Student: This site on an RNA-binding protein from Lentilactobacillus is mostly charged and polar, with a few hydrophobic side chains along its helices. How does a nanobody grip a surface that water already suits so well?

The target sequence is MELKGKQRRLLKSKANRMKPIFSVGKNGLSEVWLEEVTNAIEKRELMKINILQNADVSTDDVRNYIEKNSDIMAIQVIGRNLVLFKQAGDPDNRNVSVEVTSI

The starting nanobody is EVQLLESGGGLVQPGGSLRLSCAASGRTFSLYVMAWFRQAPGKERELVSEIYINGDTDYADSVKGRFTISRDNSKNTLYLQMNSLKPEDTAVYYCNAKRVIRSPPEEYWGQGTLVTVSS

Predicted structure:
């Protein structure tokens, strides 16, 4: 799925007030972690995650790992936070993506 | 279930070229990390190259500069262009598809296609 500039701006606006719901910490990146992120975003479609100060990985490392191993999109990098978007596979979970694709 | 079918193997002289193809069944091909592995007689199966969902690629040191992995998601097909072939490239080449973000993780293998490099 490719997003246009106005669609990306809508997603950033929706994410502005969100608090991170997942963190990357000392344990770093793993297949188990990515599975947990994927399960969460399948229901939420849009969410924010945080890279803790004690993590051995950079924000770019996290973004690259997610994008290499999934169809999740990194919409925005804000300091040590990432805004992530994925259209839910199950149509019943599509809320944000319905609004995004209507513009 | 995903089925993988390799083709394009054969007998080629040193310095020659071959292009391997792997046709995948399934509408979610774009969600798989795809790879080529090879196994020479009496050796363990080894990774040759990977192509990630975002299009990034990795190669074994022994094939860098000679082999090029690519994928066409619209045709559900993985490719391996093999140039400057050497006798040590002789092996059965296997297509591999892995989808890490599912529980349980999904991994599928093809049956292999034989590449023989000999004068």
């Amino acid at each position: 799925m490719e997003l246009k500039g106005k669609q990306r701006r809508l997603l950033k606006s929706k994410a502005n007030r969100m608090k991170p719901i997942f963190s990357v910490g000392k344990n770093g990146l793993s297949e188990v972690w990515l599975e947990e992120v994927t399960n969460a975003i399948e229901k939420r479609e849009l969410m924010k995650i945080n890279i803790l100060q004690n993590a051995d990985v950079s924000t770019d490392d996290v973004r690259n790992y997610i994008e290499k191993n999934s169809d999740i999109m990194a919409i925005q990098v804000i300091g040590r936070n990432l805004v992530l978007f994925k259209q839910a596979g199950d149509p019943d979970n599509r809320n944000v993506s319905v609004e995004v694709t209507s513009i | 279930e995903v089925q993988l079918l390799e083709s394009g193997g054969g007998l080629v002289q040193p310095g020659g070229s071959l292009r391997l193809s792997c046709a995948a069944s399934g509408r979610t091909f774009s969600l798989y990390v795809m790879a080529w592995f090879r196994q020479a007689p009496g050796k363990e199966r080894e990774l040759v190259s990977e192509i990630y969902i975002n299009g990034d690629t990795d190669y074994a040191d022994s094939v860098k500069g000679r082999f090029t992995i690519s994928r066409d998601n619209s045709k559900n097909t993985l490719y391996l262009q093999m140039n400057s072939l050497k006798p040590e490239d002789t092996a059965v080449y296997y297509c591999n598809a892995k989808r890490v973000i599912r529980s349980p993780p999904e991994e599928y293998w093809g049956q292999g296609t034989l590449v023989t490099v000999s004068s």

Tutor: It has to replace that water with well-placed polar partners and snug nonpolar contacts. All the structures and outcomes we discuss come from computation, not measurement. Numbering runs sequentially along each chain, with no antibody scheme.

At the start, the binder's CDR2 gathers Tyr52, Ile53, Asn54 and Asp56 around target Lys68, at the end of a helix. In CDR1, Leu31 meets target Asp71 in the following loop. In CDR3, Val100 and Ile101 rest against target Glu31 and Leu34 on another helix. Each mutation is made in the template, the best design so far, and compared with it.

Student: What happens with alanine in place of Lys98, in the binder's CDR3?

Tutor: Predicted affinity is lower. Lys98 only grazes target Glu31, but opposite charges attract even without close packing, so alanine may forfeit that pull. The variant has no reliable pose to check this against.

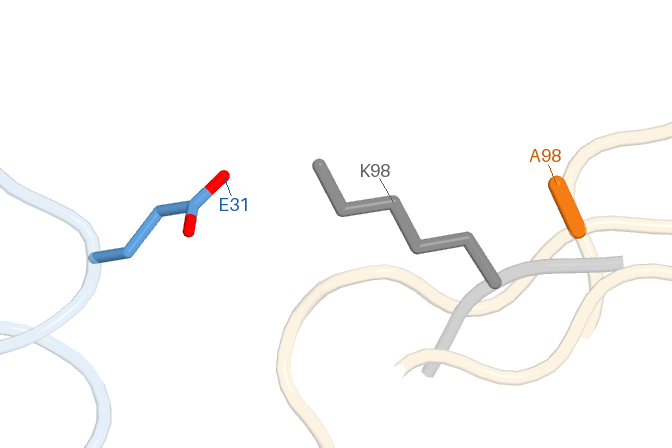
Alanine in place of Lys98 near target Glu31, with the old side chain gray, the new one orange and target residues blue. Each close-up shows one of several predicted models, with close polar atoms joined by dashes; the text follows the consensus of the predictions, so the two can differ.

Student: And alanine in place of Ile53, in CDR2?

Tutor: That is expected to reduce affinity. Ile53 lies against target Asn69 and Ser70, and its backbone hydrogen-bonds to the backbone of Lys68. Alanine could still make that bond, so the side chain's fit probably matters, though the variant's placement is uncertain.

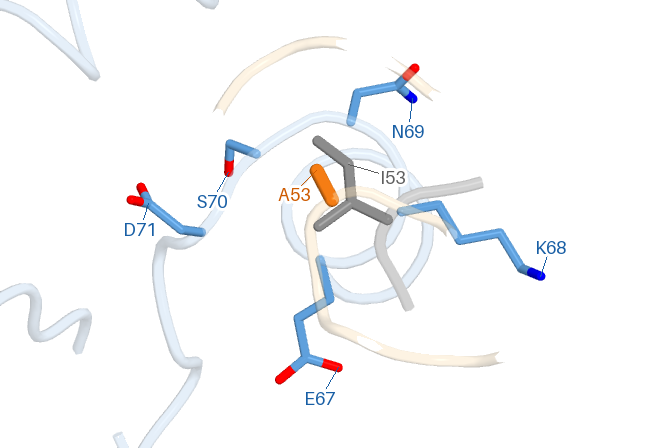
Alanine in place of Ile53, with target residues Glu67 through Asp71.

Student: Next door, what about arginine in place of Tyr52?

Tutor: It is inferior by the score. The tyrosine rests against target Lys68, and an aromatic ring suits lysine's long, positively tipped chain. Arginine would bring like charges together, a plausible cause, although no dependable pose emerges.

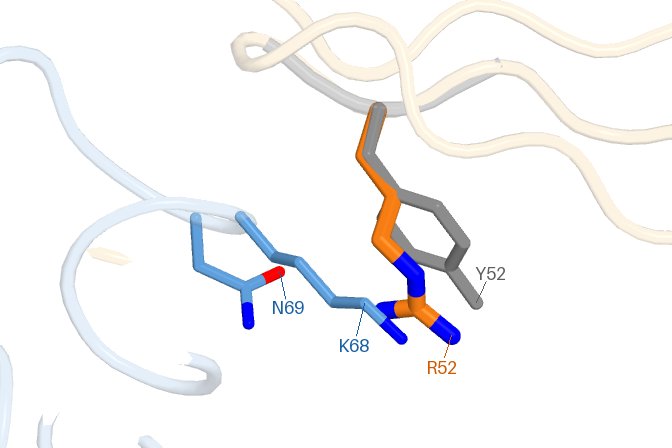
Arginine in place of Tyr52, laid onto the earlier pose beside target Lys68 and Asn69.

Student: How does alanine in place of Ser103, in CDR3, fare?

Tutor: Predicted affinity is higher, and this becomes the template. Serine brushes target Glu35, while alanine brushes both Glu35 and Val32. A methyl group may suit the valine better than a hydroxyl does, but such faint contacts explain little.

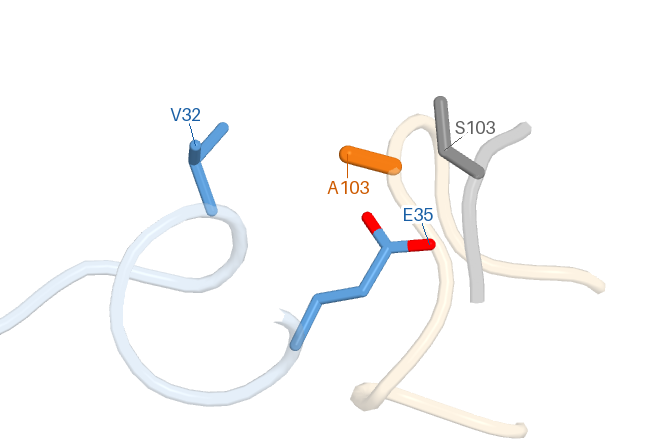
Alanine in place of Ser103 near target Val32 and Glu35, with the old binder laid onto the new pose.

Student: What does histidine in place of Asn54 do in CDR2?

Tutor: It is expected to reduce affinity greatly. Asn54 sits against target Glu67 and Lys68, and its small neutral amide may fit that spot, or support the binder's loop, in a way a ring cannot. The histidine variant cannot be placed with confidence.

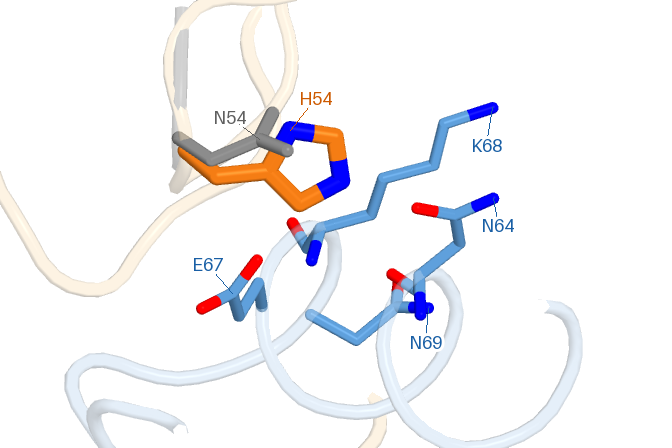
Histidine in place of Asn54, laid onto the earlier pose near target Glu67 and Lys68.

Student: And threonine in place of Val33, in CDR1?

Tutor: Predicted affinity is far lower, with no trustworthy pose. Val33 makes only glancing contact with target Lys68 and Asn69, which hardly explains so large a loss. Threonine has nearly the same shape, so perhaps its hydroxyl is unwelcome in a sheltered spot.

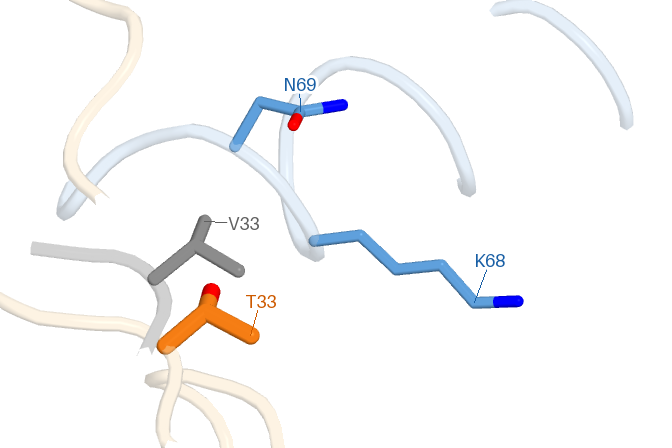
Threonine in place of Val33, beside target Lys68 and Asn69.

Student: Suppose we put tyrosine in place of Ile53?

Tutor: The result is far inferior by the score, and its pose is unresolved. Isoleucine's seat against target Asn69 and Ser70 may be too tight for a ring, which could also disturb the backbone bond to Lys68.

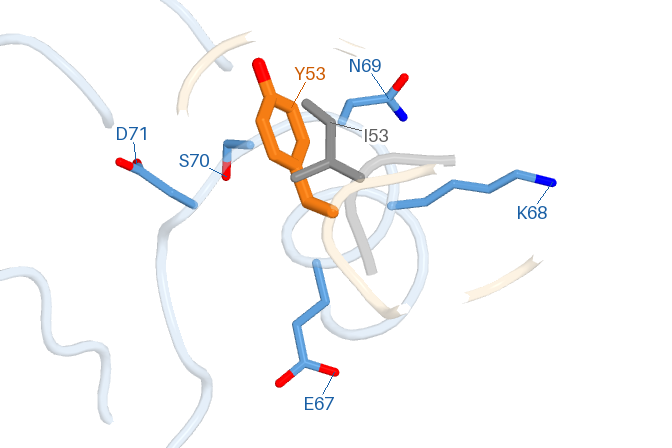
Tyrosine in place of Ile53, with target residues Glu67 through Asp71.

Student: What about valine in place of Ile101, in CDR3?

Tutor: This is expected to enhance affinity, and it joins Ala103 in the template. Both side chains lie against target Leu34 and Ser70, so the contacts don't explain the gain. Valine, shorter by one carbon, may simply settle in more easily.

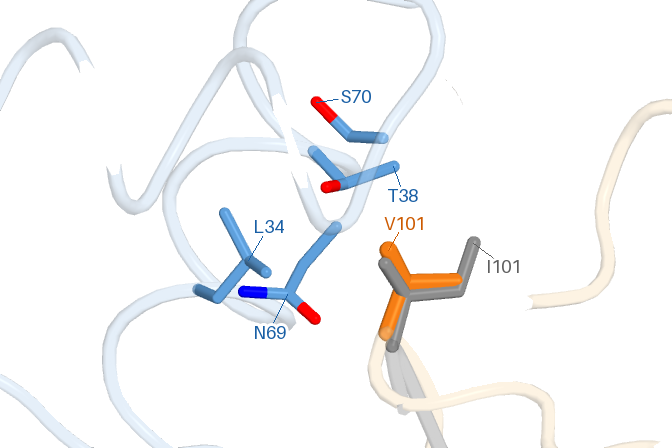
Valine in place of Ile101, among target Leu34, Thr38, Asn69 and Ser70.

Student: And tyrosine in place of its neighbor, Arg102?

Tutor: Predicted affinity is about the same, so the template keeps arginine, which skims target Glu31 and Glu35. Tyrosine instead reaches Thr38, Asp71 and Lys86 and hydrogen-bonds to Asp71. Meanwhile the binder's Ala103 loses its packing with target Val32, and Pro105 with target Glu31. The gains and losses seem to cancel.

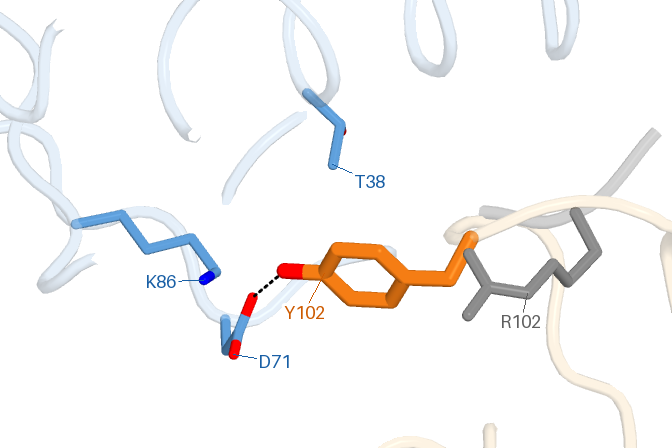
Tyrosine in place of Arg102 near target Thr38, Asp71 and Lys86, with the old binder laid onto the new pose.

Student: In CDR1, how does lysine in place of Leu31 turn out?

Tutor: It is inferior by the score. Like leucine here, lysine only just reaches target Asp71, and no salt bridge forms. The binder's Ala103 gains a backbone hydrogen bond to target Glu35 but slips from Val32. Leucine's nonpolar shape may serve better than an unpaired charge.

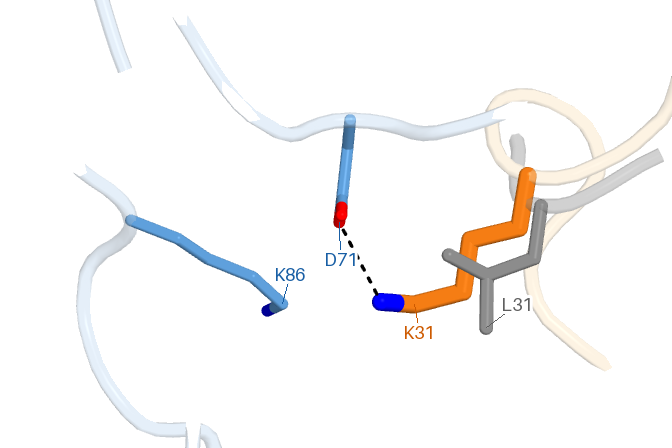
Lysine in place of Leu31, with target Asp71 and Lys86.

Student: What comes of arginine in place of Val100, in CDR3?

Tutor: Predicted affinity is far higher, and the template takes this mutation too. Valine merely rests against target Glu31 and Asn69. Arginine forms a salt bridge with Glu31 and hydrogen-bonds to Asn69 while lying along it. Its long chain and charged tip can thus link both helices, which likely drives the gain.

The binder's Lys98 gives up the salt bridge it makes to Glu31 in the preceding template, while Val101 gains contact with target Thr38, and Ala103 with target Glu31.

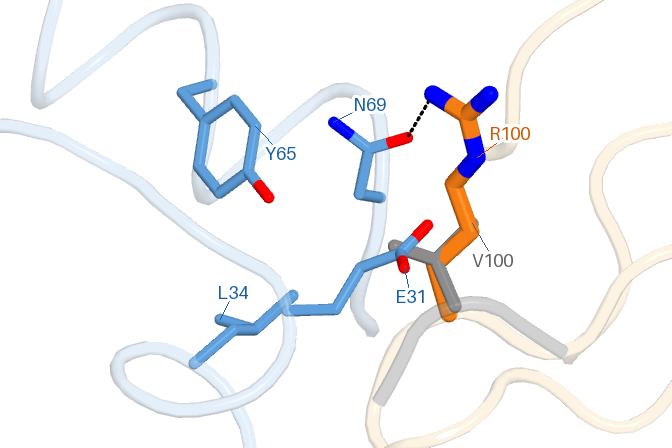
Arginine in place of Val100, among target Glu31, Leu34, Tyr65 and Asn69.

Student: With that arginine present, what about isoleucine in place of Val101?

Tutor: Restoring it is expected to reduce affinity. Either residue meets target Leu34, Thr38 and Ser70, so again the contacts don't separate them. Valine is favored with or without Arg100, suggesting limited room.

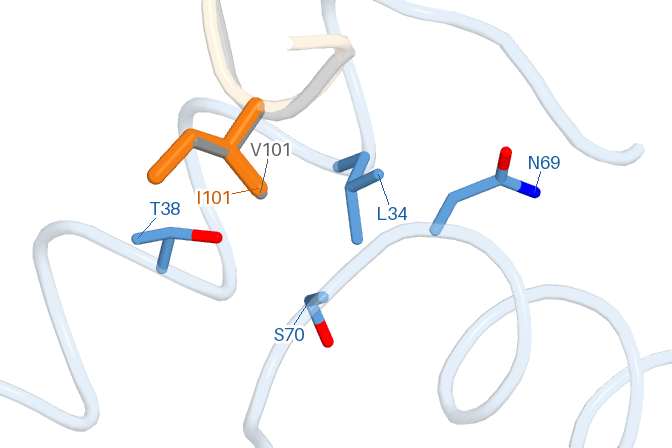
Isoleucine in place of Val101, among target Leu34, Thr38, Asn69 and Ser70.

Student: And serine in place of Ile53?

Tutor: Predicted affinity is much lower, and the variant finds no convincing pose. Serine lacks the nonpolar bulk that isoleucine sets against target Asn69 and Ser70. Since alanine and tyrosine also lose, this position seems to need isoleucine's size and shape.

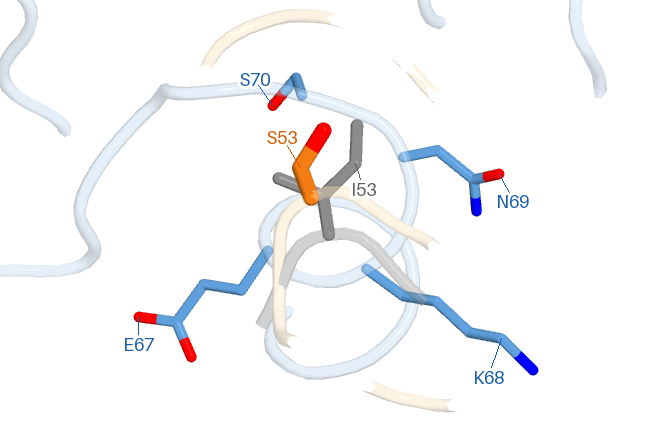
Serine in place of Ile53, with target residues Glu67 through Ser70.

Student: How about histidine in place of Leu31?

Tutor: That is far inferior by the score. In this template leucine rests against target Asp71, whereas the histidine variant's position is unclear. Lysine and histidine could each pair with aspartate in principle, yet both lose, so nonpolar fit appears to count for more.

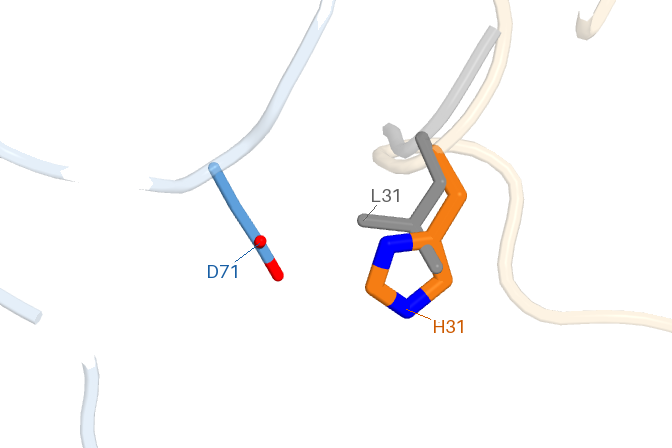
Histidine in place of Leu31, beside target Asp71.

Student: What does aspartate in place of Asn54 do?

Tutor: It is expected to reduce affinity sharply. Aspartate keeps asparagine's shape but puts a negative charge where the amide meets target Glu67 and Lys68. Repulsion from Glu67 or the cost of burying a charge could be responsible, though there is no reliable pose to tell.

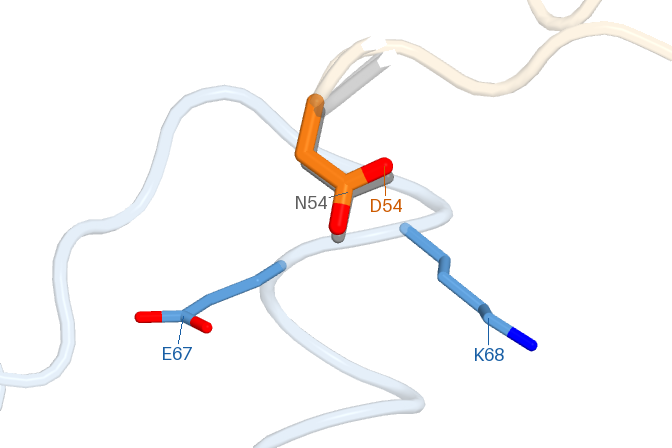
Aspartate in place of Asn54, laid onto the earlier pose beside target Glu67 and Lys68.

Student: Also in CDR2, what about tryptophan in place of Asp56?

Tutor: Predicted affinity is far lower. Asp56 lies against target Lys68, a natural neighbor for a small polar group. The bulky indole may crowd that area, but the variant's binding geometry remains unsettled.

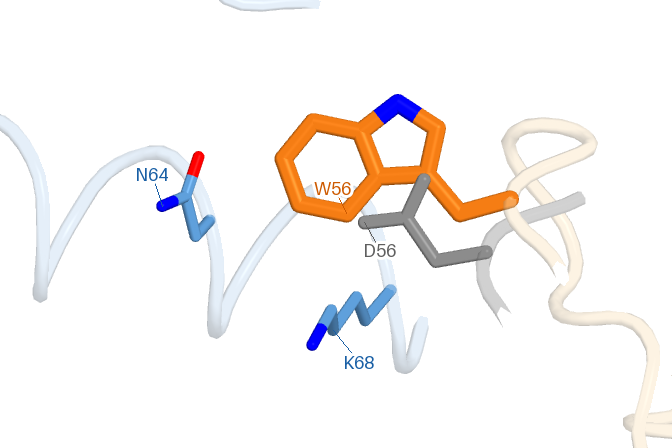
Tryptophan in place of Asp56, near target Asn64 and Lys68.

Student: And lysine in place of Asn54?

Tutor: By the score it is far inferior, again without a credible pose. Lysine might attract target Glu67, but it would also approach Lys68. With a ring and both charges all faring badly, asparagine's compact neutral amide looks important.

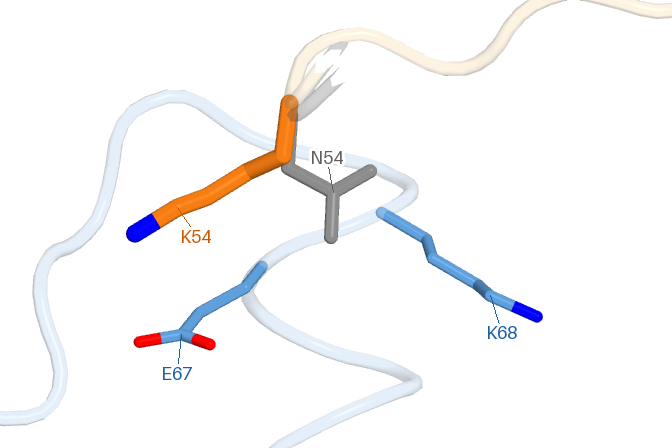
Lysine in place of Asn54, laid onto the earlier pose beside target Glu67 and Lys68.

Student: What happens with glycine in place of Val101?

Tutor: Predicted affinity is lower. Glycine makes a backbone hydrogen bond to target Glu31, and the binder's Arg100 presses closer to that residue. But valine's contacts with target Leu34, Thr38 and Ser70 vanish, as do those of Ala103 with Glu31 and Val32, and of Pro105 with Glu31. The new bond apparently cannot repay the lost packing.

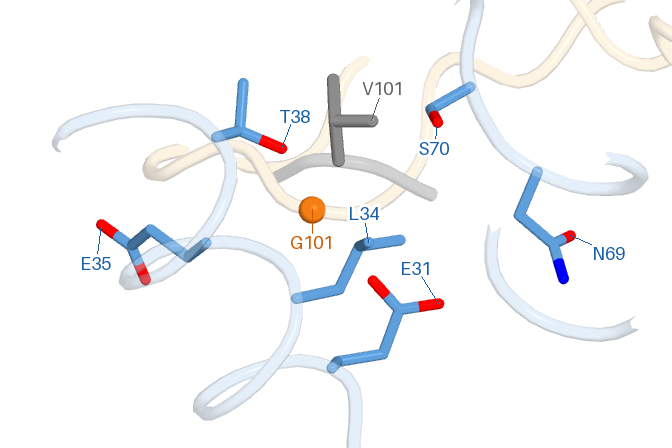
Glycine in place of Val101, with target Glu31, Leu34, Thr38 and Ser70.

Student: And glutamine in place of Asp56?

Tutor: Predicted affinity is essentially unchanged, so the template stays. Glutamine keeps the contact with target Lys68 and adds a hydrogen bond to Asn64. Either the negative charge matters little or the new bond offsets its loss.

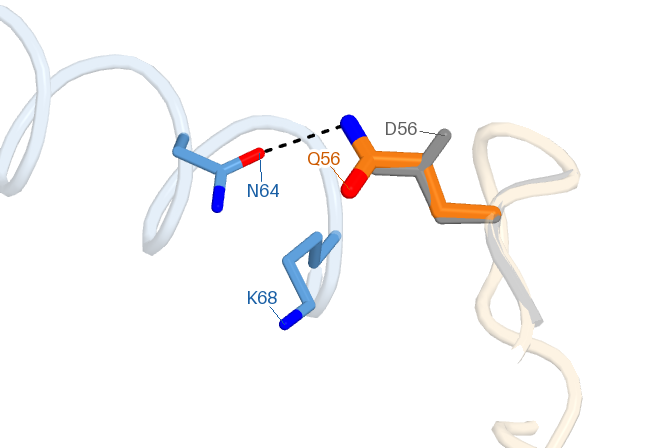
Glutamine in place of Asp56, near target Asn64 and Lys68.

Student: Which design comes out best overall?

Tutor: The one carrying Arg100, Val101 and Ala103, all in CDR3. Its predicted affinity is far higher than the starting nanobody's, and its modelled interface is moderately confident.

Its sequence is EVQLLESGGGLVQPGGSLRLSCAASGRTFSLYVMAWFRQAPGKERELVSEIYINGDTDYADSVKGRFTISRDNSKNTLYLQMNSLKPEDTAVYYCNAKRRVRAPPEEYWGQGTLVTVSS

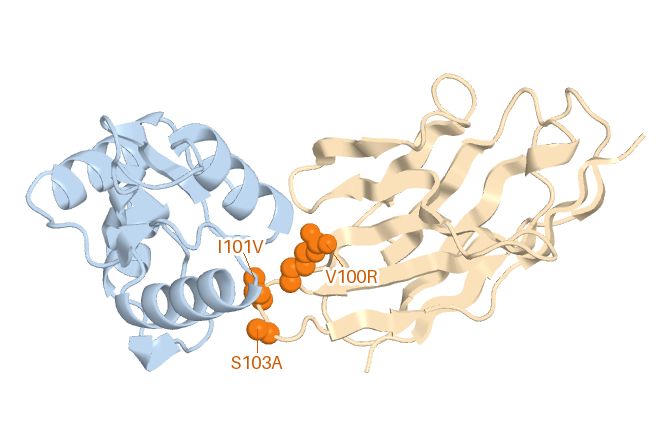
The final complex, with the target pale blue, the binder pale orange and the side chains that differ from the start as orange spheres.

Student: So what does this target want from a binder?

Tutor: In CDR3, the predictions favor arginine at 100 to join target Glu31 and Asn69, and valine at 101 against target Leu34, Thr38 and Ser70, where isoleucine seems too large and glycine too small. They favor alanine at 103 beside target Val32, with Pro105 resting on Glu31. Lys98 is preferred to alanine, though that comparison predates Arg100.

Around target Lys68, they favor keeping the binder's aromatic Tyr52, branched Ile53 with its backbone hydrogen bond, and neutral Asn54, along with nonpolar Leu31 and Val33 in CDR1. Position 56 accepts aspartate or glutamine, and 102 arginine or tyrosine.

They disfavor resizing Ile53, putting a charge or ring at 54, arginine at 52 or tryptophan at 56, and making 31 or 33 polar. On this charged surface, the favored design adds a charge where it can reach its partner and otherwise relies on close fit.